# Reading a Predicted Interface, One Mutation at a Time

## Where the starting design sits

The target is a Tat pathway signal sequence domain protein from *Pararhodobacter*. The Tat pathway is known for carrying folded proteins across bacterial membranes. The binder is a minibinder: one long, arginine-rich helix followed by a small set of strands.

Target sequence: MTLLSRCLTLALILAASPATAGPIRLELNALQPQDDACQIVFVAQNDSGADLDRLVLEAVLFDTAGQVAALTLFDLQNLPAARMRVRSFRMAGLACDRIARLLVNGIDSCAPEGPACAAPLALETRVPVEMLQ

Starting design: MARRRRRRRSSRRARRRARRRLRRILRLLKRLARLLSSPDEAVKAFVHDPYVDDFEEEFEKIAEKKGFELEFEEYGPDEYVLKLRRAQ

Predicted complex (target, then binder):
């Protein structure tokens, strides 16, 4: 009698599994040389389950000597839930081969406020540039 | 070129947003510039915003008051590089 009651209770708990929000994924996909500039190409995928109206990242670029080369804001714009977006940014006067590391130093703005904005990014890279946060 | 064609009533919010962004960028540039060991080194910030030109003189003066030199370089209608270094 008591064992059957416990099994039923466990089944109900398992059926009520909480929804889990995934991360916002940010992949450094390419660096495209353009004269004396570098086009940085990101692929962003919002796996959080909620639309983002705005995401702006504060980033610091480090050169191959390990020194701070530049600061920038990456305005990723809106990121609809479960969608992939390509966002590119031109760094005038900075050659691609001088970029060694990219630090996401902070979030300049993220809207609407919520778990998606509070969570760390899932950072990825396809190029020989280390991504940090 | 024809910067005045961009002045509409609807742009007031966008101009305020750009000004706040520049204020934040200058604050961060000053912090980074203090970490550099050489007074001749500039810290650069990339800003992609159509309204930066409206605020260049204001922010150059703010930087001077804090002991810095701020230079704006325009690479396109919405593309600016800010260079900050300590004043000599």
């Amino acid at each position: 009698m008591t064992l059957l009651s416990r099994c039923l209770t466990l089944a109900l708990i398992l059926a009520a599994s909480p929804a889990t929000a995934g991360p916002i994924r940010l992949e450094l996909n390419a660096l495209q040389p353009q004269d004396d500039a570098c086009q940085i190409v990101f692929v962003a995928q919002n796996d959080s389950g909620a639309d983002l109206d705005r995401l702006v990242l504060e980033a610091v670029l480090f050169d191959t000597a390990g020194q701070v080369a530049a600061l920038t804001l990456f305005d990723l714009q809106n990121l609809p839930a479960a969608r992939m977006r390509v966002r590119s940014f031109r760094m005038a006067g900075l050659a691609c081969d001088r970029i060694a590391r990219l630090l996401v130093n902070g979030i300049d703005s993220c809207a609407p406020e919520g778990p998606a904005c509070a969570a760390p990014l899932a950072l990825e890279t396809r190029v020989p540039v280390e991504m940090l946060q | 070129m024809a910067r005045r064609r961009r002045r509409r009533r609807s742009s007031r919010r966008a101009r305020r947003r750009a000004r706040r962004r520049l204020r934040r960028i200058l604050r961060l540039l000053k912090r980074l510039a203090r970490l550099l060991s050489s007074p001749d080194e500039a810290v650069k910030a990339f800003v992609h915003d159509p309204y930066v030109d409206d605020f260049e003189e204001e922010f150059e003066k703010i930087a001077e008051k804090k002991g810095f030199e701020l230079e704006f370089e325009e690479y396109g209608p919405d593309e600016y590089v800010l260079k900050l270094r300590r004043a000599q």

Structures and binding effects in this document are both computed; neither has been measured, so read them as predictions, not as experimental findings.

In the starting model, the helix and the binder's first strand share a greasy patch centered on the target's Leu71. From the helix, Leu28, Leu29 and Leu32 rest against Leu71, while Ile25 touches the target's Leu73. Around them, Arg24 forms salt bridges with the target's Glu58 and Asp108, and Arg21 does so with Asp75. From the first strand, Phe46 lies over Ala70, Thr72, Met91, Ala92 and Leu94 of the target. Farther along the binder, Tyr75 meets Ala92 and Glu79 pairs with Arg90. This design is the first current lead.

## The first strand and the strands beyond it

What does p.Lys44Asn do on the binder's first strand? It ranks worse, so the current lead stays. Lys44 shares a backbone hydrogen bond with the target's Leu71, and its side chain hydrogen-bonds to the backbone of Gly93. With Asn44, the model gives no placement firm enough to read. Asparagine is shorter than lysine, so it may not reach Gly93.

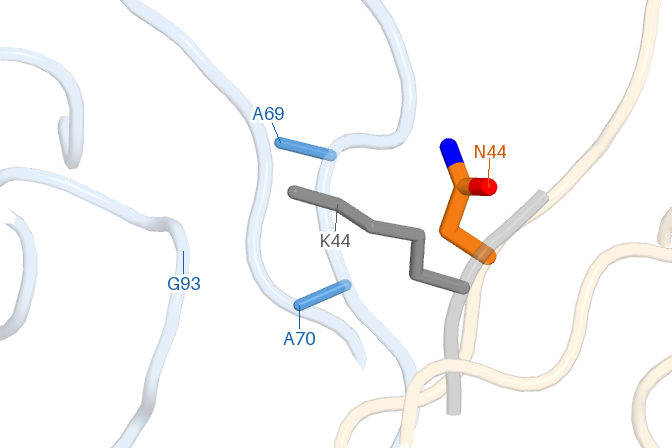
p.Lys44Asn near the target's Ala69, Ala70 and Gly93, with the old side chain in gray, the new one in orange and the target's residues in blue. Each close-up shows one of several predicted models, with close polar atoms joined by dashes; some don't hold up in repeat predictions, and the text doesn't count them.

What if p.Lys44Val and p.Phe46Gln are made together? Predicted affinity decreases sharply, and the pair is dropped. The step removes the lysine that reaches Gly93 and the ring that covers Ala70, Thr72, Met91, Ala92 and Leu94. The new pose is too uncertain to interpret. A polar glutamine probably suits that greasy surface poorly, but the two mutations can't be separated here.

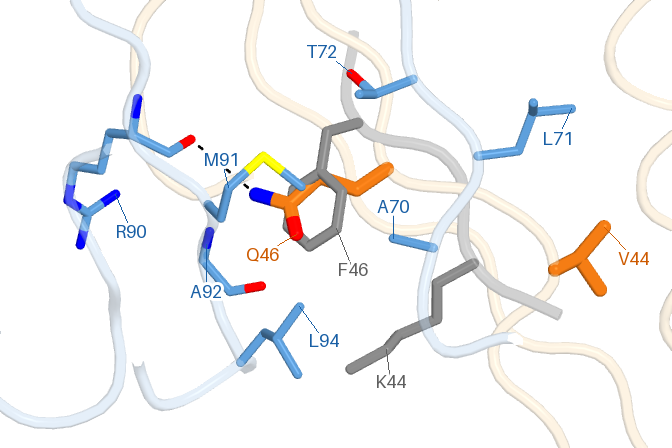
p.Phe46Gln and p.Lys44Val near the target's Ala70, Leu71, Thr72, Arg90, Met91, Ala92 and Leu94.

How does the design respond to p.Glu41Val with p.Tyr75Arg? The calculation strongly disfavors the pair, and the lead is unchanged. Glu41, in a loop, makes only marginal contact with the target's Gln67, whereas Tyr75, on the second strand, rests against Ala92. The model doesn't place either new side chain reliably. Exchanging an aromatic ring for a charge beside an alanine may hurt, though the step doesn't isolate it.

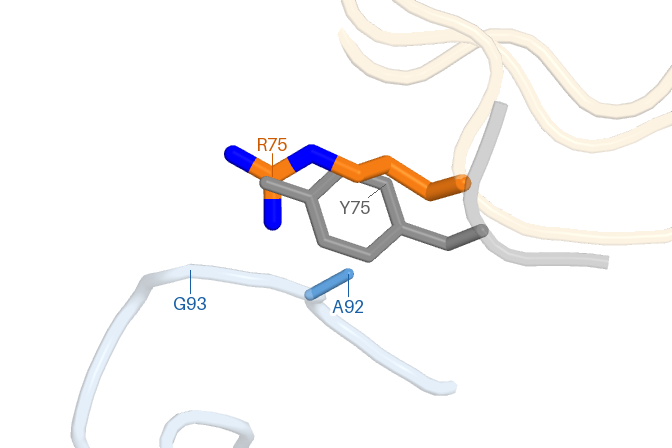
p.Tyr75Arg near the target's Ala92 and Gly93.

Can threonine stand in for histidine in p.His48Thr? It ranks worse and isn't kept. The His48 side chain, on the first strand, hydrogen-bonds to the backbone of the target's Arg90. Thr48 holds no lasting contact with the target. The likely reason is size: threonine is smaller and may fall short.

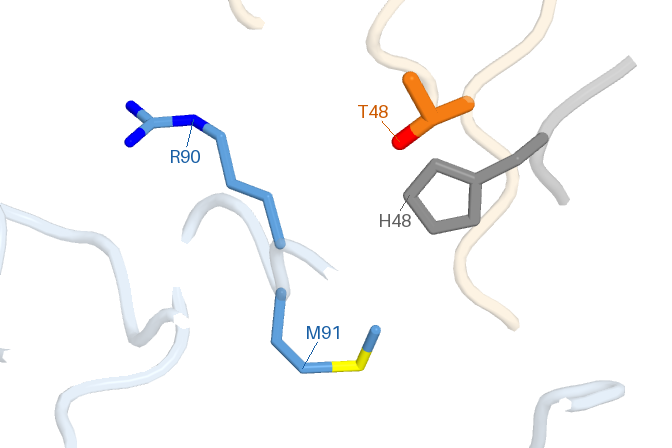
p.His48Thr near the target's Arg90 and Met91.

What do two larger side chains do on the third strand, p.Glu79Trp and p.Val81Phe? There is a large predicted loss, and the lead stands. Glu79 lies against the target's Arg90 and forms a salt bridge with it; Val81 only grazes Ala92. The new pose can't be trusted in detail. Tryptophan has no charge to pair with Arg90, which may contribute, but the share of each mutation is unknown.

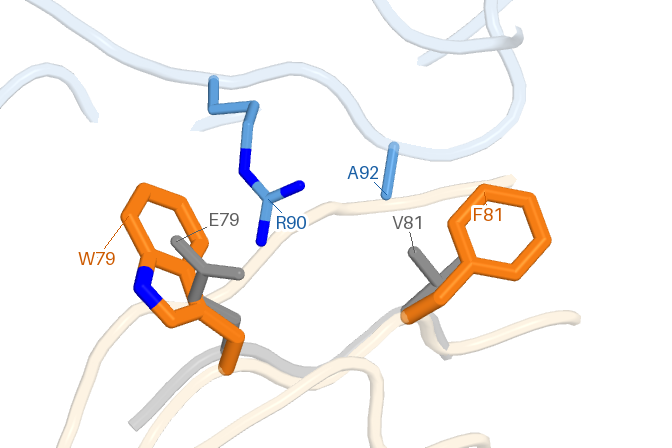
p.Glu79Trp and p.Val81Phe, laid onto the earlier design's pose, near the target's Arg90 and Ala92.

## The helix and the strands beside it

What follows from reversing a charge on the helix with p.Arg21Glu? Predicted affinity decreases, and the lead is kept. Arg21 touches the target's Leu73 and forms a salt bridge with Asp75, despite sitting close to the like-charged Arg54. Glu21 keeps no stable contact with the target. A negative side chain can't attract Asp75, which probably outweighs any relief near Arg54.

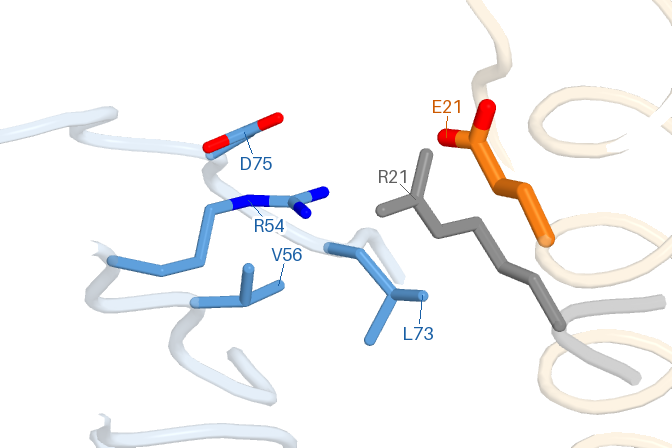
p.Arg21Glu near the target's Arg54, Val56, Leu73 and Asp75.

Does the second strand need its ring, or will p.Tyr75Leu do? The leucine version ranks worse and is set aside. Tyr75 rests against the target's Ala92, while Leu75 has no dependable modelled position. Leucine is greasy but smaller and not aromatic, so the ring itself may matter here.

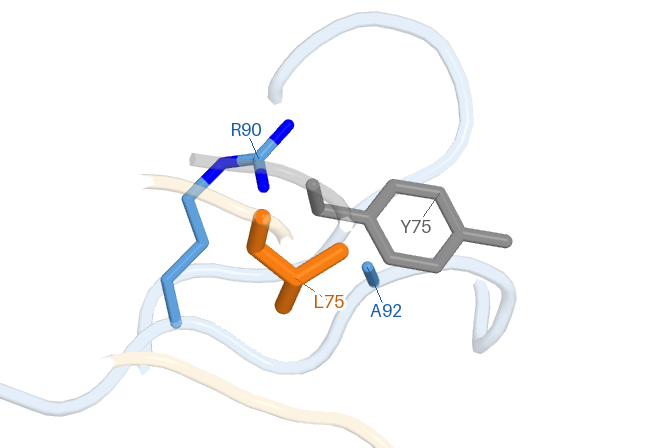
p.Tyr75Leu near the target's Arg90 and Ala92.

What happens when p.Leu29Lys puts a charge in the middle of the helix's contact face? The calculation strongly disfavors it, and the lead remains. Leu29 sits against the target's Leu71, one greasy side chain on another. The model can't settle how Lys29 would sit. A charged group next to Leu71 is a plausible cause of the loss.

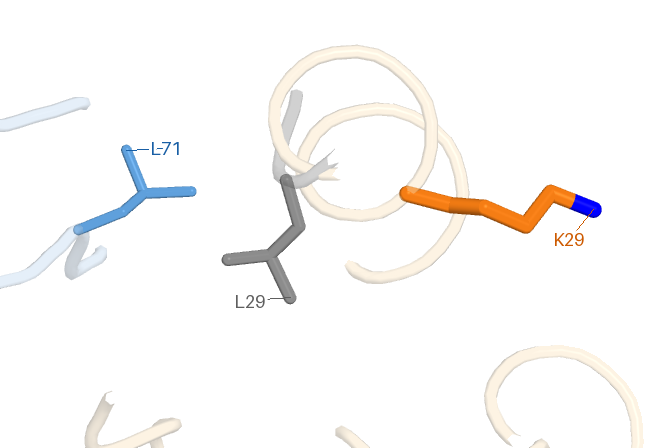
p.Leu29Lys, laid onto the earlier design's pose, near the target's Leu71.

What does p.Ala45Gly, the smallest possible side chain, do on the first strand? It is a predicted gain, and Gly45 is carried forward into a new current lead. Ala45 rests against the target's Leu71; Gly45 only just meets it. Meanwhile Ile25 on the helix gains contact with Leu71 and Thr72, and Arg21 lies against Asp75. Less bulk at position 45 may let the helix sit better.

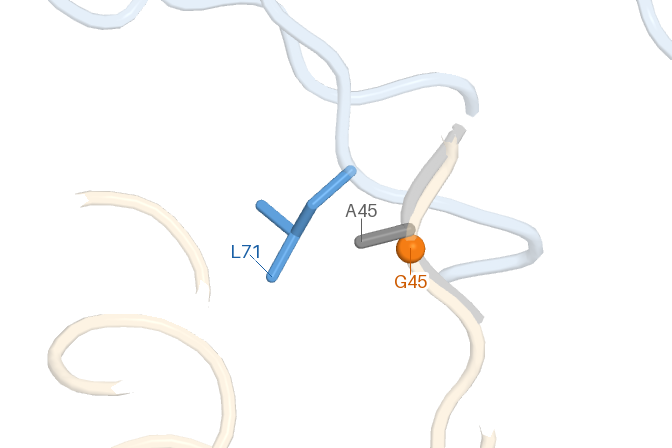
p.Ala45Gly near the target's Leu71.

Are two methionines tolerated in p.Arg21Met with p.His48Met? The pair ranks worse, so the lead with Gly45 stays. Arg21 loses its salt bridge with the target's Asp75, and Met21 makes only slight contact with Leu73. His48 had touched Phe89 and Met91 and hydrogen-bonded to Arg90's backbone; Met48 scarcely meets Arg90. A new salt bridge between Arg31 and Glu58 doesn't make up for this. Methionine carries no charge for Asp75, but the blame can't be divided.

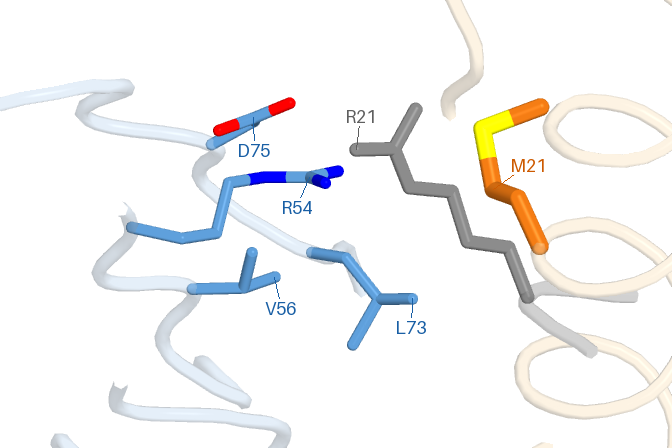
p.Arg21Met near the target's Arg54, Val56, Leu73 and Asp75.

## The helix and first strand around Leu71

What does trimming the helix with p.Leu32Val change? Predicted affinity increases, and Val32 joins the current lead. Leu32 rests against the target's Leu71; Val32 touches both Leu71 and Val68. Elsewhere, Arg20 gains a salt bridge with Asp108, while Ile25 loses its contact with Leu71. The smaller side chain stays greasy and may simply fit better.

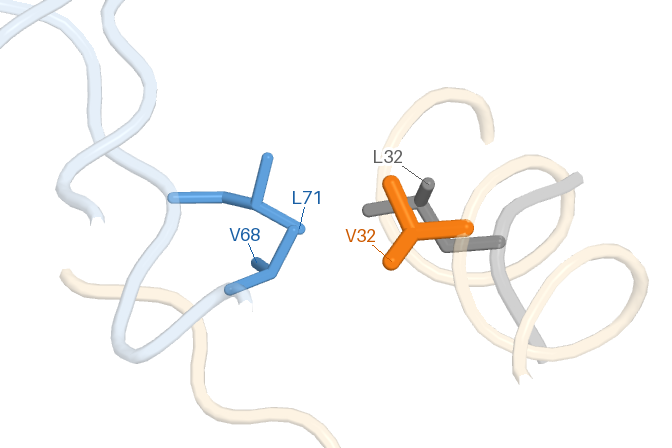
p.Leu32Val near the target's Val68 and Leu71.

What if bulk moves from strand to helix, with p.Leu28Phe and p.Phe46Ile together? The pair is favored by the calculation, and both are kept. Leu28 touches only the target's Glu58 in the lead, but Phe28 also reaches Ala59, Val60, Leu71 and Asn105. Ile46 gives up contact with Ala92 yet keeps Ala70, Met91 and its backbone hydrogen bonds to Leu71 and Thr72. The larger ring on the helix may account for the wider contact, but the gain belongs to the pair.

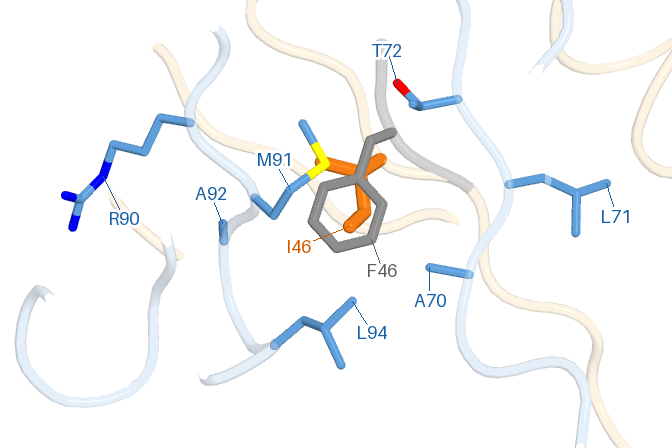
p.Phe46Ile near the target's Ala70, Leu71, Thr72, Arg90, Met91, Ala92 and Leu94.

How does p.His48Met fare by itself in this new lead? It ranks much worse, and His48 stays. Curiously, His48 now has no lasting contact with the target, while Met48 rests against Arg90. The contacts don't explain the loss.

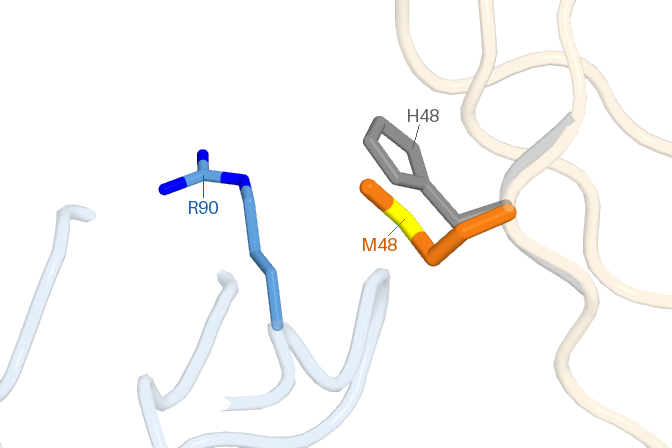
p.His48Met near the target's Arg90.

Does position 45 accept a branched side chain, as in p.Gly45Val? There is a large predicted loss, and glycine remains. Gly45 lightly touches the target's Leu71, whereas the model can't place Val45 with confidence. Valine is bulkier than either glycine or alanine, so crowding is the likely problem.

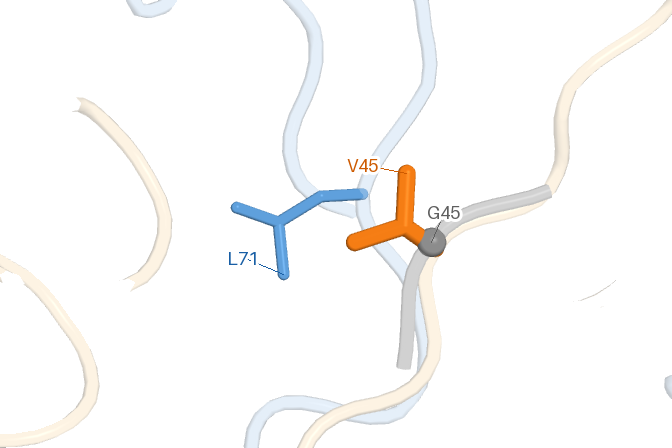
p.Gly45Val near the target's Leu71.

What does a large ring do at helix position 32, through p.Val32Tyr? Predicted affinity decreases, and Val32 is retained. Val32 rests against the target's Leu71, and Tyr32 touches Val68 as well. More contact doesn't bring a better rank here; the added size may cost more than it gives.

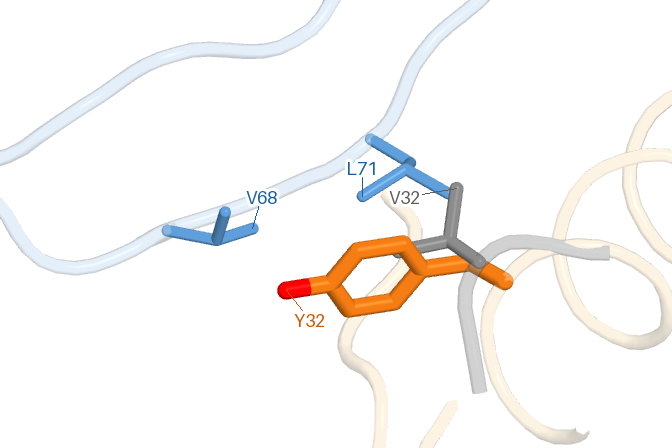
p.Val32Tyr near the target's Val68 and Leu71.

## Helix positions 25 and 28, and the strand opposite

Is the ring at position 28 replaceable, as p.Phe28Ile asks? The isoleucine version ranks worse, so Phe28 stays. Contact with the target's Ala59, Val60 and Asn105 disappears, leaving Glu58 and Leu71. Arg24 gains a salt bridge with Glu58, but Arg31 loses its own. Isoleucine is smaller than phenylalanine and probably covers less of this surface.

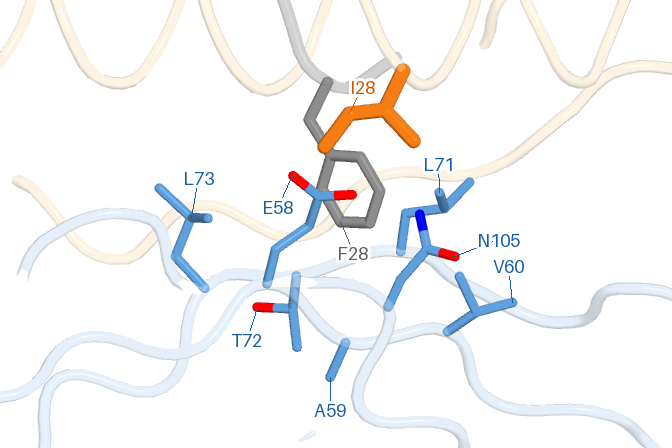
p.Phe28Ile near the target's Glu58, Ala59, Val60, Leu71, Thr72, Leu73 and Asn105.

What does p.Ile46Asn do to the first strand? The calculation strongly disfavors it, and Ile46 is kept. Asn46 preserves the backbone hydrogen bonds to the target's Leu71 and Thr72, still touches Met91, and adds a side-chain hydrogen bond to Ala92's backbone. It loses Ala70. A polar group on a greasy surface is the probable cost, and the extra hydrogen bond doesn't repay it.

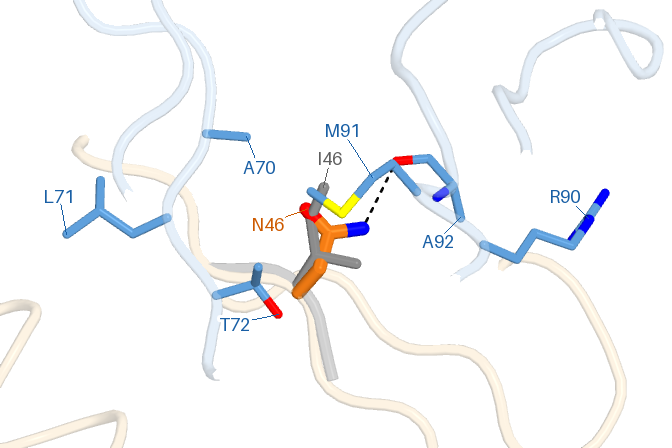
p.Ile46Asn near the target's Ala70, Leu71, Thr72, Arg90, Met91 and Ala92.

Can p.Val43Phe, on the strand, restore the ring that p.Phe28Ile removes from the helix? The pair ranks much worse, and the lead is unchanged. Ile28 again touches only Glu58 and Leu71. Val43 rests against Leu71, but Phe43 finds no stable place on the target. Since p.Phe28Ile alone costs less, Phe43 probably adds a penalty of its own, perhaps through its size.

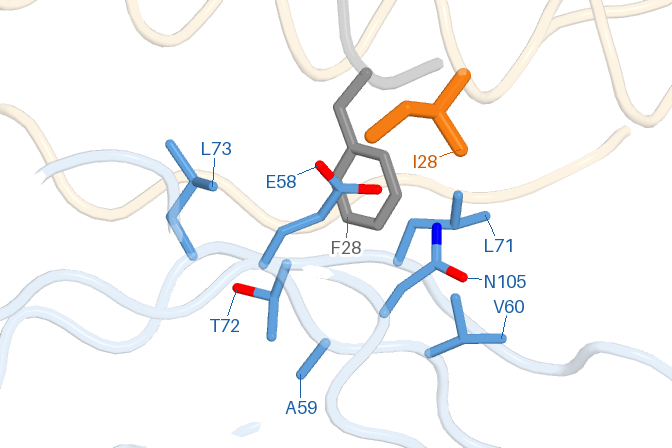
p.Phe28Ile near the target's Glu58, Ala59, Val60, Leu71, Thr72, Leu73 and Asn105.

What does swapping one greasy side chain for its isomer do in p.Ile25Leu? It is a predicted gain, and Leu25 enters the current lead. Both side chains rest against the target's Thr72 and Leu73. The listed contacts are the same, so they don't explain the improvement; a subtle difference in shape is possible.

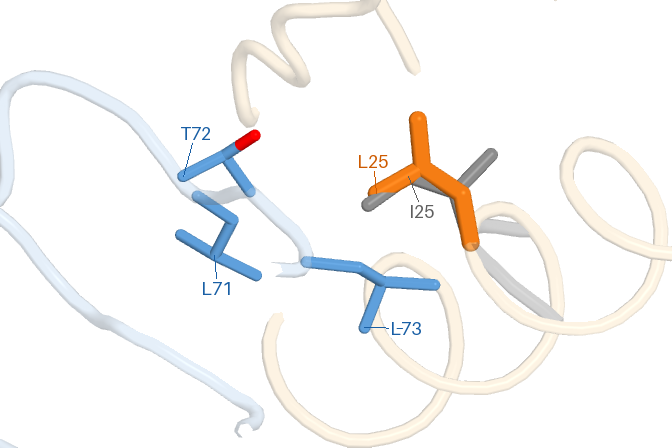
p.Ile25Leu near the target's Leu71, Thr72 and Leu73.

## The design that results

The overall best is the current lead after p.Ile25Leu. It combines Leu25, Phe28, Val32, Gly45 and Ile46, and ranks far better than the starting design by calculation.

Final design: MARRRRRRRSSRRARRRARRRLRRLLRFLKRVARLLSSPDEAVKGIVHDPYVDDFEEEFEKIAEKKGFELEFEEYGPDEYVLKLRRAQ

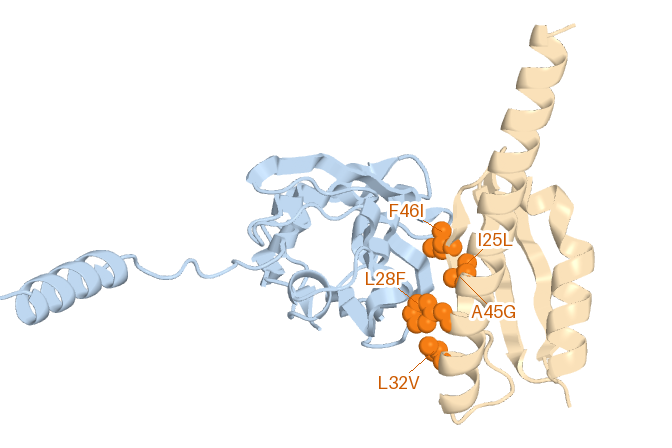
The whole final complex, with the target in pale blue, the binder in pale orange and the side chains that differ from the start as orange spheres.

## What this target wants from a binder

The predictions favor a greasy helix face against the target's Leu71 and its neighbors, with each side chain sized to its place. Position 28 favors a large aromatic ring over isoleucine. Position 32 favors valine over both leucine and tyrosine, and position 25 slots in leucine ahead of isoleucine. Position 29 should stay greasy, since lysine there is strongly disfavored.

On the first strand, position 45 wants almost nothing: glycine ranks above alanine, and valine does badly. Position 46 wants a greasy side chain. Isoleucine works there alongside Phe28, while asparagine fails even with its backbone hydrogen bonds intact. Lysine at 44 and histidine at 48 are best left alone, although the contacts only partly explain the histidine. Valine at 43 also looks preferable to phenylalanine, on the evidence of a paired step.

Around this core, charge should complement the target. Arg21 suits the neighborhood of Asp75 better than glutamate does; methionine was tried there only alongside another mutation. In the final model, Arg24 pairs with Asp108 and Arg31 with Glu58, but neither arginine was tested directly. Tyr75 appears to need its ring beside Ala92. Keeping Glu79 opposite Arg90 is sensible, though its replacement was tried only together with a change at Val81.

What to avoid, then, is polar or charged groups against the greasy patch, bulk where the strand runs close to Leu71, and counting contacts as if each one were a gain. Tyr32, Met48 and Asn46 all make contacts that the lead lacks, and all rank worse.